# Mutating a minibinder against YerC/YecD

The target was the TrpR-related protein YerC/YecD from Bacillota, possibly a single domain of it.

Target sequence: MHVEHKRLYDTILKLKDLQQAEAFFKDLCTEKELKDFSDRLEVAEKLLEGKTYDQISKETSASSATIARVNRAIMYGKGGYKSVIQNDS

Starting binder: SAEERARARAAARGREATTRDVIEELTENIEGLSELLQEAIRDGDDPKMIRQSERMLVKNNKELARERRKLQ

Predicted complex (target, then binder):
């Protein structure tokens, strides 16, 4: 079975704690990329709580484009956000 | 006085720079929403979600027009 970007996913699965995750993502990403990813995760959390676009726009620094794209990913994606956010690990 | 005029010009330059930053941000956001809307229509997303994206696009375009008028 072919999985695009398998090395990336396998590497992420090796992360064991917050310190290691922070170090890895800071090496991998620019600060802008980290902010973008962090914003998307915060938006996903709020959408799953049932908050509206207007509420999220007031509570976060995320753009409306980001909010809309994250919502589309939740509704039509692979279930990744819900799987991680709503399941304690 | 010359000093008063210099301070006024500096303040105006500051307001214009802030407005241009907002215009750039709105432009990027509008481009992102437009791209998402095209994808959503192509993929047959829920009409309610498409309408929400359209409303946000209209809102952002109105705000962009307001900000651009500040530079005229």
């Amino acid at each position: 079975m072919h999985v695009e970007h398998k090395r990336l996913y396998d590497t992420i699965l090796k992360l064991k704690d917050l310190q290691q995750a922070e170090a890895f993502f800071k090496d991998l990403c620019t600060e802008k990329e980290l902010k973008d990813f962090s914003d998307r995760l915060e938006v996903a959390e709020k959408l799953l709580e049932g908050k509206t676009y207007d509420q999220i726009s007031k509570e976060t620094s995320a753009s409306s484009a980001t909010i809309a794209r994250v919502n589309r990913a939740i509704m039509y994606g692979k279930g990744g956000y819900k799987s991680v956010i709503q399941n304690d690990s | 006085s010359a000093e008063e005029r210099a301070r006024a010009r500096a303040a105006a330059r500051g307001r214009e720079a802030t407005t241009r930053d907002v215009i750039e941000e709105l432009t990027e956001n509008i481009e992102g929403l437009s791209e998402l809307l095209q994808e959503a229509i192509r993929d047959g997303d829920d009409p309610k979600m498409i309408r929400q994206s359209e409303r946000m696009l209209v809102k952002n375009n109105k705000e962009l027009a307001r900000e651009r008028r500040k530079l005229q």

The site lay between target residues Thr52 and Tyr76, mostly on helices, with a loop running from Thr60 to Ser63. The 72-residue starting binder could not be placed on the target with confidence. All structures and binding outcomes here were computed, and none was measured.

## Mutant 1: Met56 to Tyr

Met56 to Tyr, in the binder's third helix, left an equally good binder by prediction. Neither the flexible thioether nor the aromatic ring gave a reliable pose, so no contacts could be compared. The starting design remained the current lead.

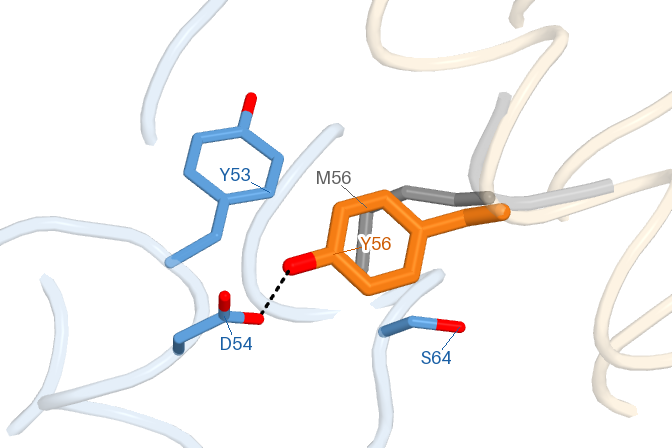
Met56 to Tyr with target Tyr53, Asp54 and Ser64; close-ups show the old side chain in gray, the new one in orange and target residues in blue. In every panel, a dashed line is a polar contact in that particular model; the description keeps to bonds found in a majority of the models.

## Mutant 2: Glu39 to Arg

For Glu39 to Arg, in the binder's second helix, predicted binding got worse. The mutation reversed a charge, but with both poses uncertain, no contact explained the drop. Glu39 stayed.

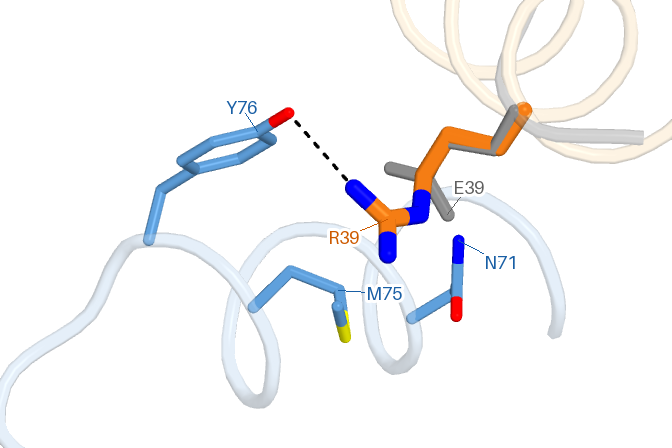
Glu39 to Arg with target Asn71, Met75 and Tyr76, the old binder laid onto the new pose.

## Mutant 3: Glu39 to Asp

Taken alone, Glu39 to Asp was expected to bind about as tightly as the current lead. It kept the negative charge on a shorter side chain, still without a dependable pose, and was not carried forward.

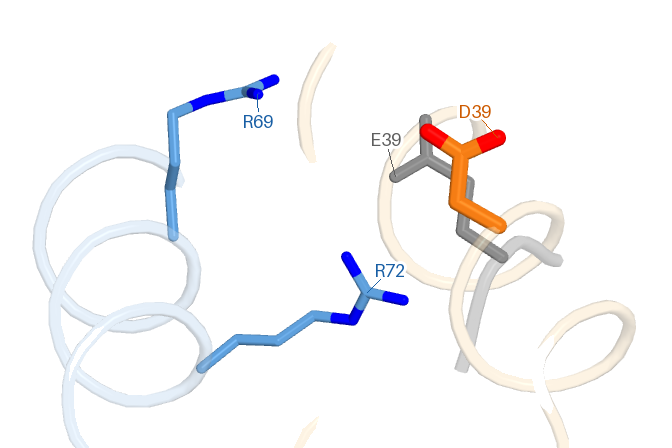
Glu39 to Asp with target Arg69 and Arg72.

## Mutant 4: Asn29 to Tyr

With Asn29 changed to Tyr in its second helix, the binder was predicted to hold the target more loosely. A bulky ring replaced a small amide, but the placement remained too uncertain to show why that hurt. Asn29 was retained.

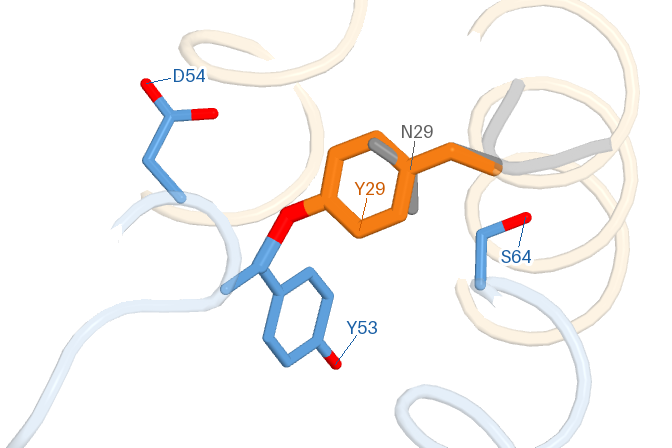
Asn29 to Tyr with target Tyr53, Asp54 and Ser64, the old binder laid onto the new pose.

## Mutant 5: Asp45 to Trp

Asp45 to Trp, in the loop between the binder's second and third helices, made a far stronger binder by prediction. A confident pose appeared, with Trp45 lying against target Arg72 and Tyr76. An indole offers a broad face to both arginine and aromatic side chains, and this probably anchored the binder as the small aspartate could not. This mutant became the current lead.

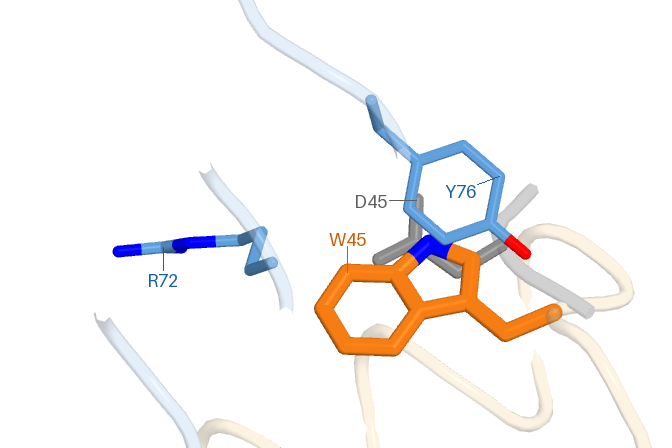
Asp45 to Trp with target Arg72 and Tyr76.

## Mutant 6: Met49 to Phe

For Met49 to Phe, in the binder's third helix, computed binding got much worse. Methionine had nestled against target Asn71, Met75 and Tyr76, whereas phenylalanine reached only Asn71. The rigid ring apparently could not follow a surface that suited a flexible chain. Met49 stayed.

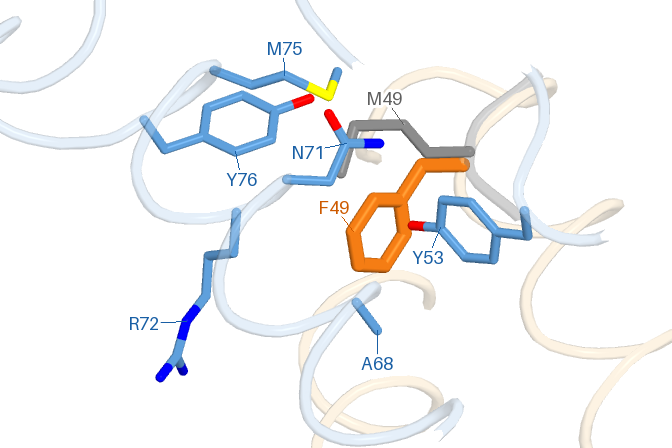
Met49 to Phe with target Tyr53, Ala68, Asn71, Arg72, Met75 and Tyr76.

## Mutant 7: Gln52 to Ile

On its own, Gln52 to Ile was expected to bind far less tightly than the current lead. From the binder's third helix, glutamine had touched target Thr52 and Tyr53 and hydrogen-bonded to the Tyr53 backbone. Isoleucine has no polar group for that bond, which may explain why the pose became unreliable. The mutation was dropped.

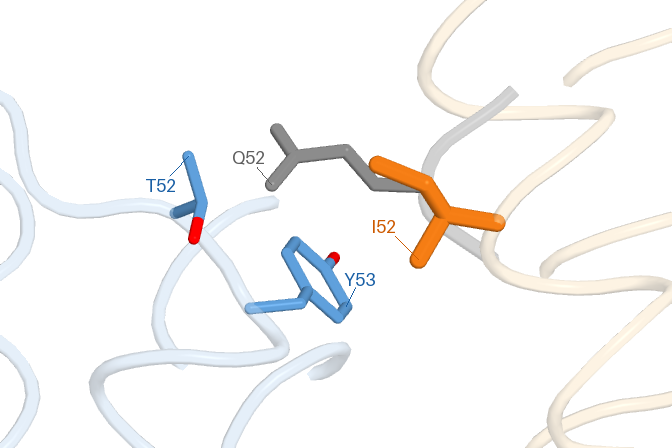
Gln52 to Ile with target Thr52 and Tyr53.

## Mutant 8: Glu39 to Met

Once Glu39 became Met, the binder was predicted to hold the target much more loosely. In the current lead, Glu39 formed a salt bridge with target Arg72. Methionine offered similar length without the charge and gave no trustworthy pose, suggesting that the charge mattered. Glu39 was kept.

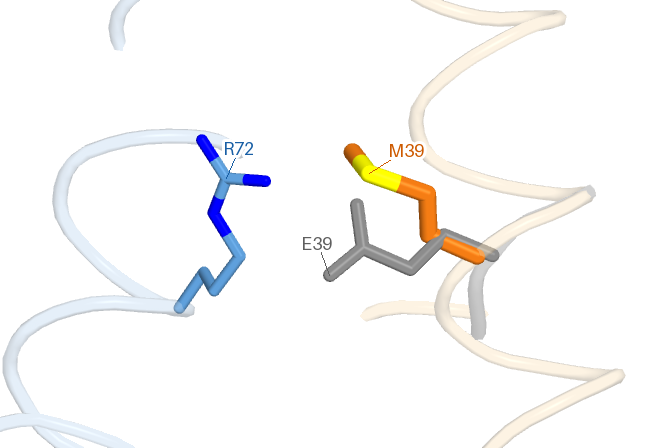
Glu39 to Met with target Arg72, the mutant laid onto the earlier design's pose.

## Mutant 9: Asn29 to Lys

Asn29 to Lys left a much weaker binder in the prediction. Binder Asn29 had hydrogen-bonded to target Ser64 and the backbone of Ala65; with lysine, the pose was no longer dependable. Like tyrosine earlier, lysine was perhaps too large for this close polar fit. The current lead stood.

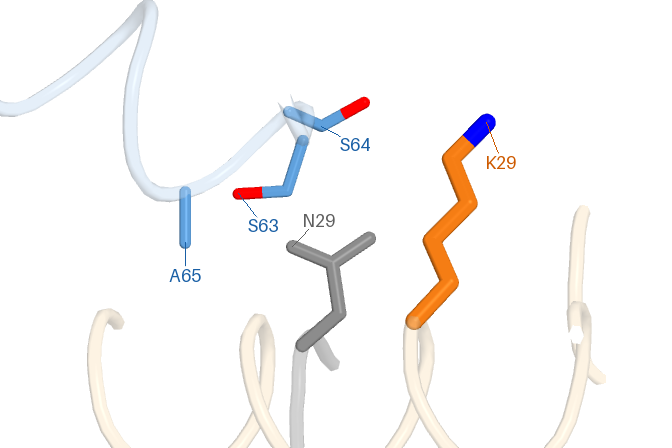
Asn29 to Lys with target Ser63, Ser64 and Ala65.

## Mutant 10: Asn29 to Asp

For Asn29 to Asp, predicted binding got better. Aspartate kept the hydrogen bonds to target Ser64 and the Ala65 backbone, added one to the Ser64 backbone, and settled against Ser63 and Ser64. These residues lie where a target helix begins, and the exposed backbone NH groups at such a spot plausibly favored a short carboxylate. Asp29 joined Trp45 in the current lead.

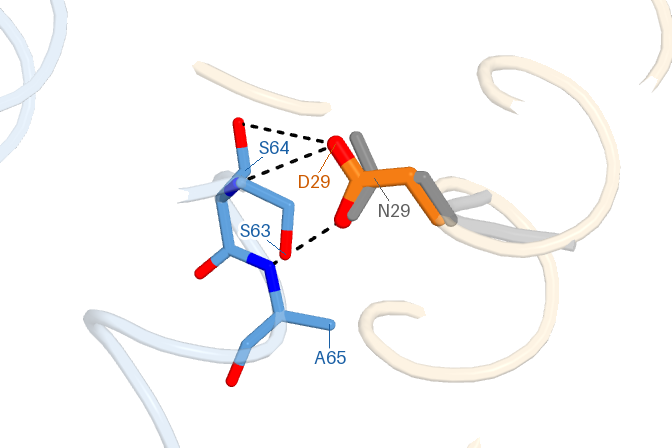
Asn29 to Asp with target Ser63, Ser64 and Ala65.

## Mutant 11: Met49 to Leu

Taken alone, Met49 to Leu was expected to bind far less tightly than the current lead. Leucine gave up methionine's contacts with target Asn71, Met75 and Tyr76 and touched Tyr53 instead. Together with the phenylalanine result, this suggested that the patch needed a long, unbranched chain as well as hydrophobicity. Met49 remained.

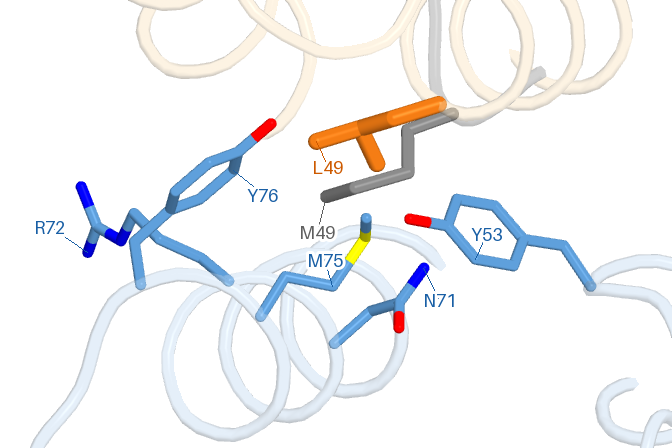
Met49 to Leu with target Tyr53, Asn71, Arg72, Met75 and Tyr76.

## Mutant 12: Glu39 to Lys

With Glu39 changed to Lys, the modelled binder held the target far more loosely. The salt bridge gave way to a positive charge close to target Arg72. Binder Met49 also traded target Tyr76 for Arg72, and binder Asp46 met target Met75. Repulsion was a likely cause, consistent with Glu39 to Arg faring worse and Glu39 to Asp holding level in the starting design. The mutation was discarded.

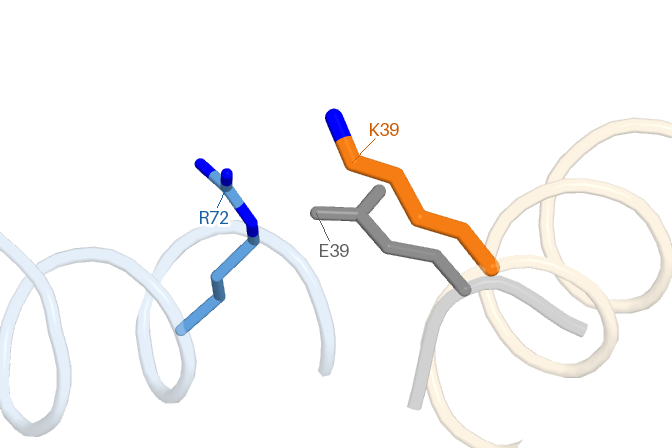
Glu39 to Lys with target Arg72.

## Mutant 13: Gln52 to Leu

Gln52 to Leu produced a far weaker binder by prediction. As with isoleucine, the complex could no longer be placed reliably. Neither hydrophobic shape replaced glutamine, which pointed to its hydrogen bond with the backbone of target Tyr53 as the missing feature. Gln52 stayed.

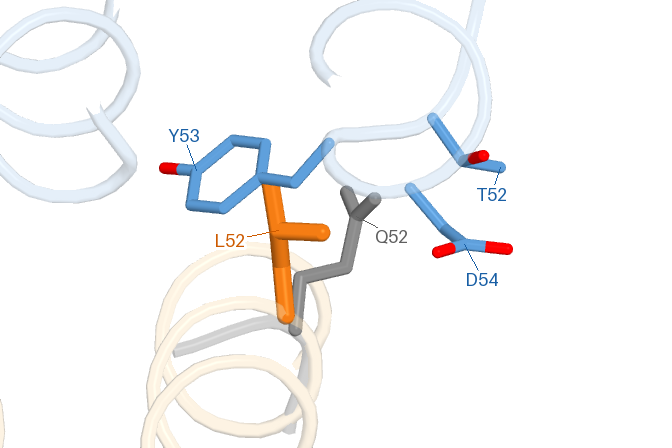
Gln52 to Leu with target Thr52, Tyr53 and Asp54, the mutant laid onto the earlier design's pose.

## Mutant 14: Gly32 to Glu

For Gly32 to Glu, in the binder's second helix, computed binding improved. Glycine had only grazed target Ala65 and Arg69, while glutamate rested on Ala65 and formed a salt bridge with Arg69. Elsewhere, binder Arg5 gained hydrogen bonds to the backbone of target Ser61 and Ala62 and touched Ser63, while binder Leu36 lost target Ala68. The new charge pair probably helped, as might glutamate's greater preference for helices. Glu32 was added to the current lead.

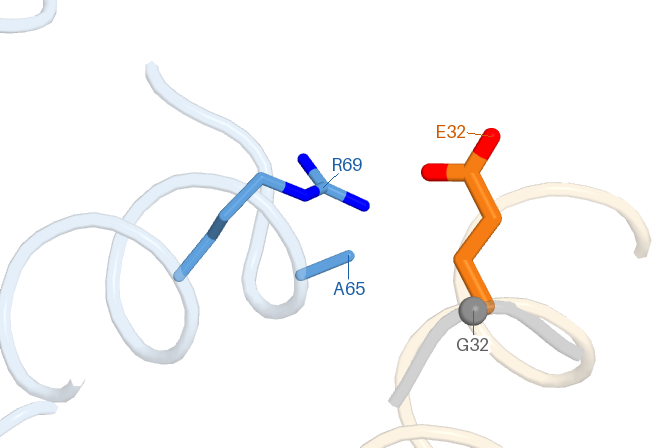
Gly32 to Glu with target Ala65 and Arg69.

## Mutant 15: Met56 to Gly

By itself, Met56 to Gly was expected to bind much less tightly than the current lead. Methionine had covered target Tyr53, Asp54 and Ser64, but glycine made no lasting contact. Binder Arg5 also let go of the target loop. Binder Asp29 gained a hydrogen bond to target Ser63, and binder Leu36 reached target Ala68 and Arg72, without making up the loss. Bulk seemed important here, although the level result for tyrosine, lacking a reliable pose, said little. Met56 was retained.

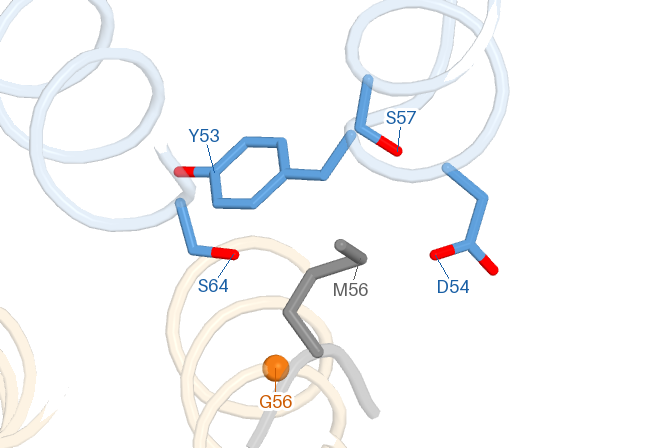
Met56 to Gly with target Tyr53, Asp54, Ser57 and Ser64.

## Mutant 16: Leu36 to Lys

Once Leu36 became Lys, the binder was predicted to hold the target far more loosely. Leucine, in the binder's second helix, had lain against target Ala65 and Arg69; lysine left the pose uncertain. Putting a positive charge into a nonpolar contact beside an arginine was probably costly. Leu36 stayed.

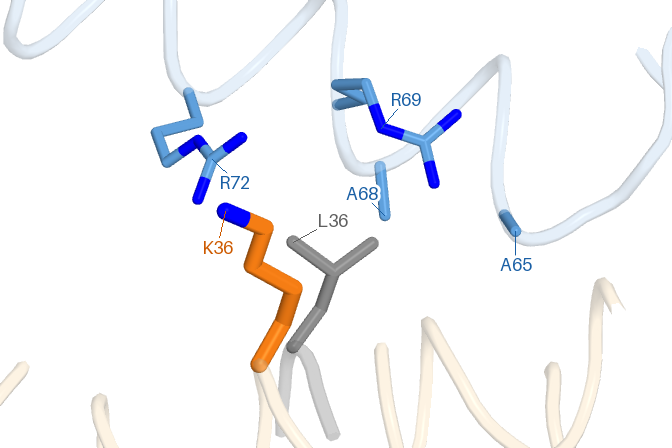
Leu36 to Lys with target Ala65, Ala68, Arg69 and Arg72, the mutant laid onto the earlier design's pose.

## The final design and what the target wants

The best design was mutant 14, carrying Asp45 to Trp, Asn29 to Asp and Gly32 to Glu. It had a confident interface and was predicted to bind far better than the start.

Final binder: SAEERARARAAARGREATTRDVIEELTEDIEELSELLQEAIRDGWDPKMIRQSERMLVKNNKELARERRKLQ

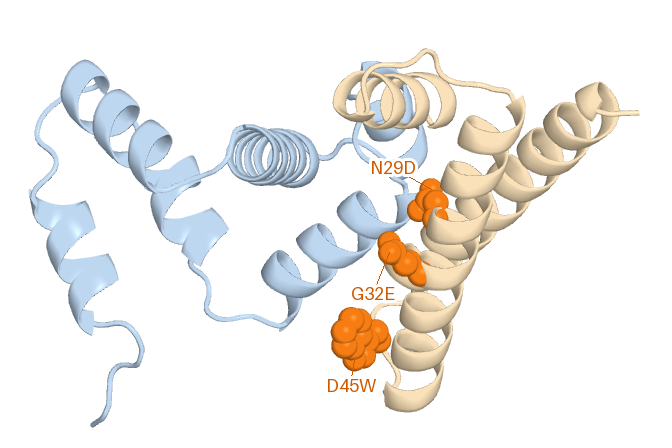
The whole final complex, with the target in pale blue, the binder in pale orange and side chains that differ from the start as orange spheres.

The predictions favored an acidic second helix on the binder: a short Asp29 at target Ser64 and Ala65, Glu32 facing Arg69, and Glu39 facing Arg72, with nonpolar Leu36 between the glutamates. They also favored a broad aromatic, Trp45, against target Arg72 and Tyr76. Along the binder's third helix, they preferred flexible Met49 at target Asn71, Met75 and Tyr76, polar Gln52 at the Tyr53 backbone, and a substantial side chain such as Met56 over Tyr53, Asp54 and Ser64.

Binder Arg5, Leu33, Asp46, Lys59 and Asn60 also met the target but were never varied. The changes to avoid, according to the predictions, were positive charge at binder positions 29, 36 or 39, a neutral chain at 39, a bulky ring at 29, a ring or branch at 49, hydrophobic replacements at 52, and glycine at 56.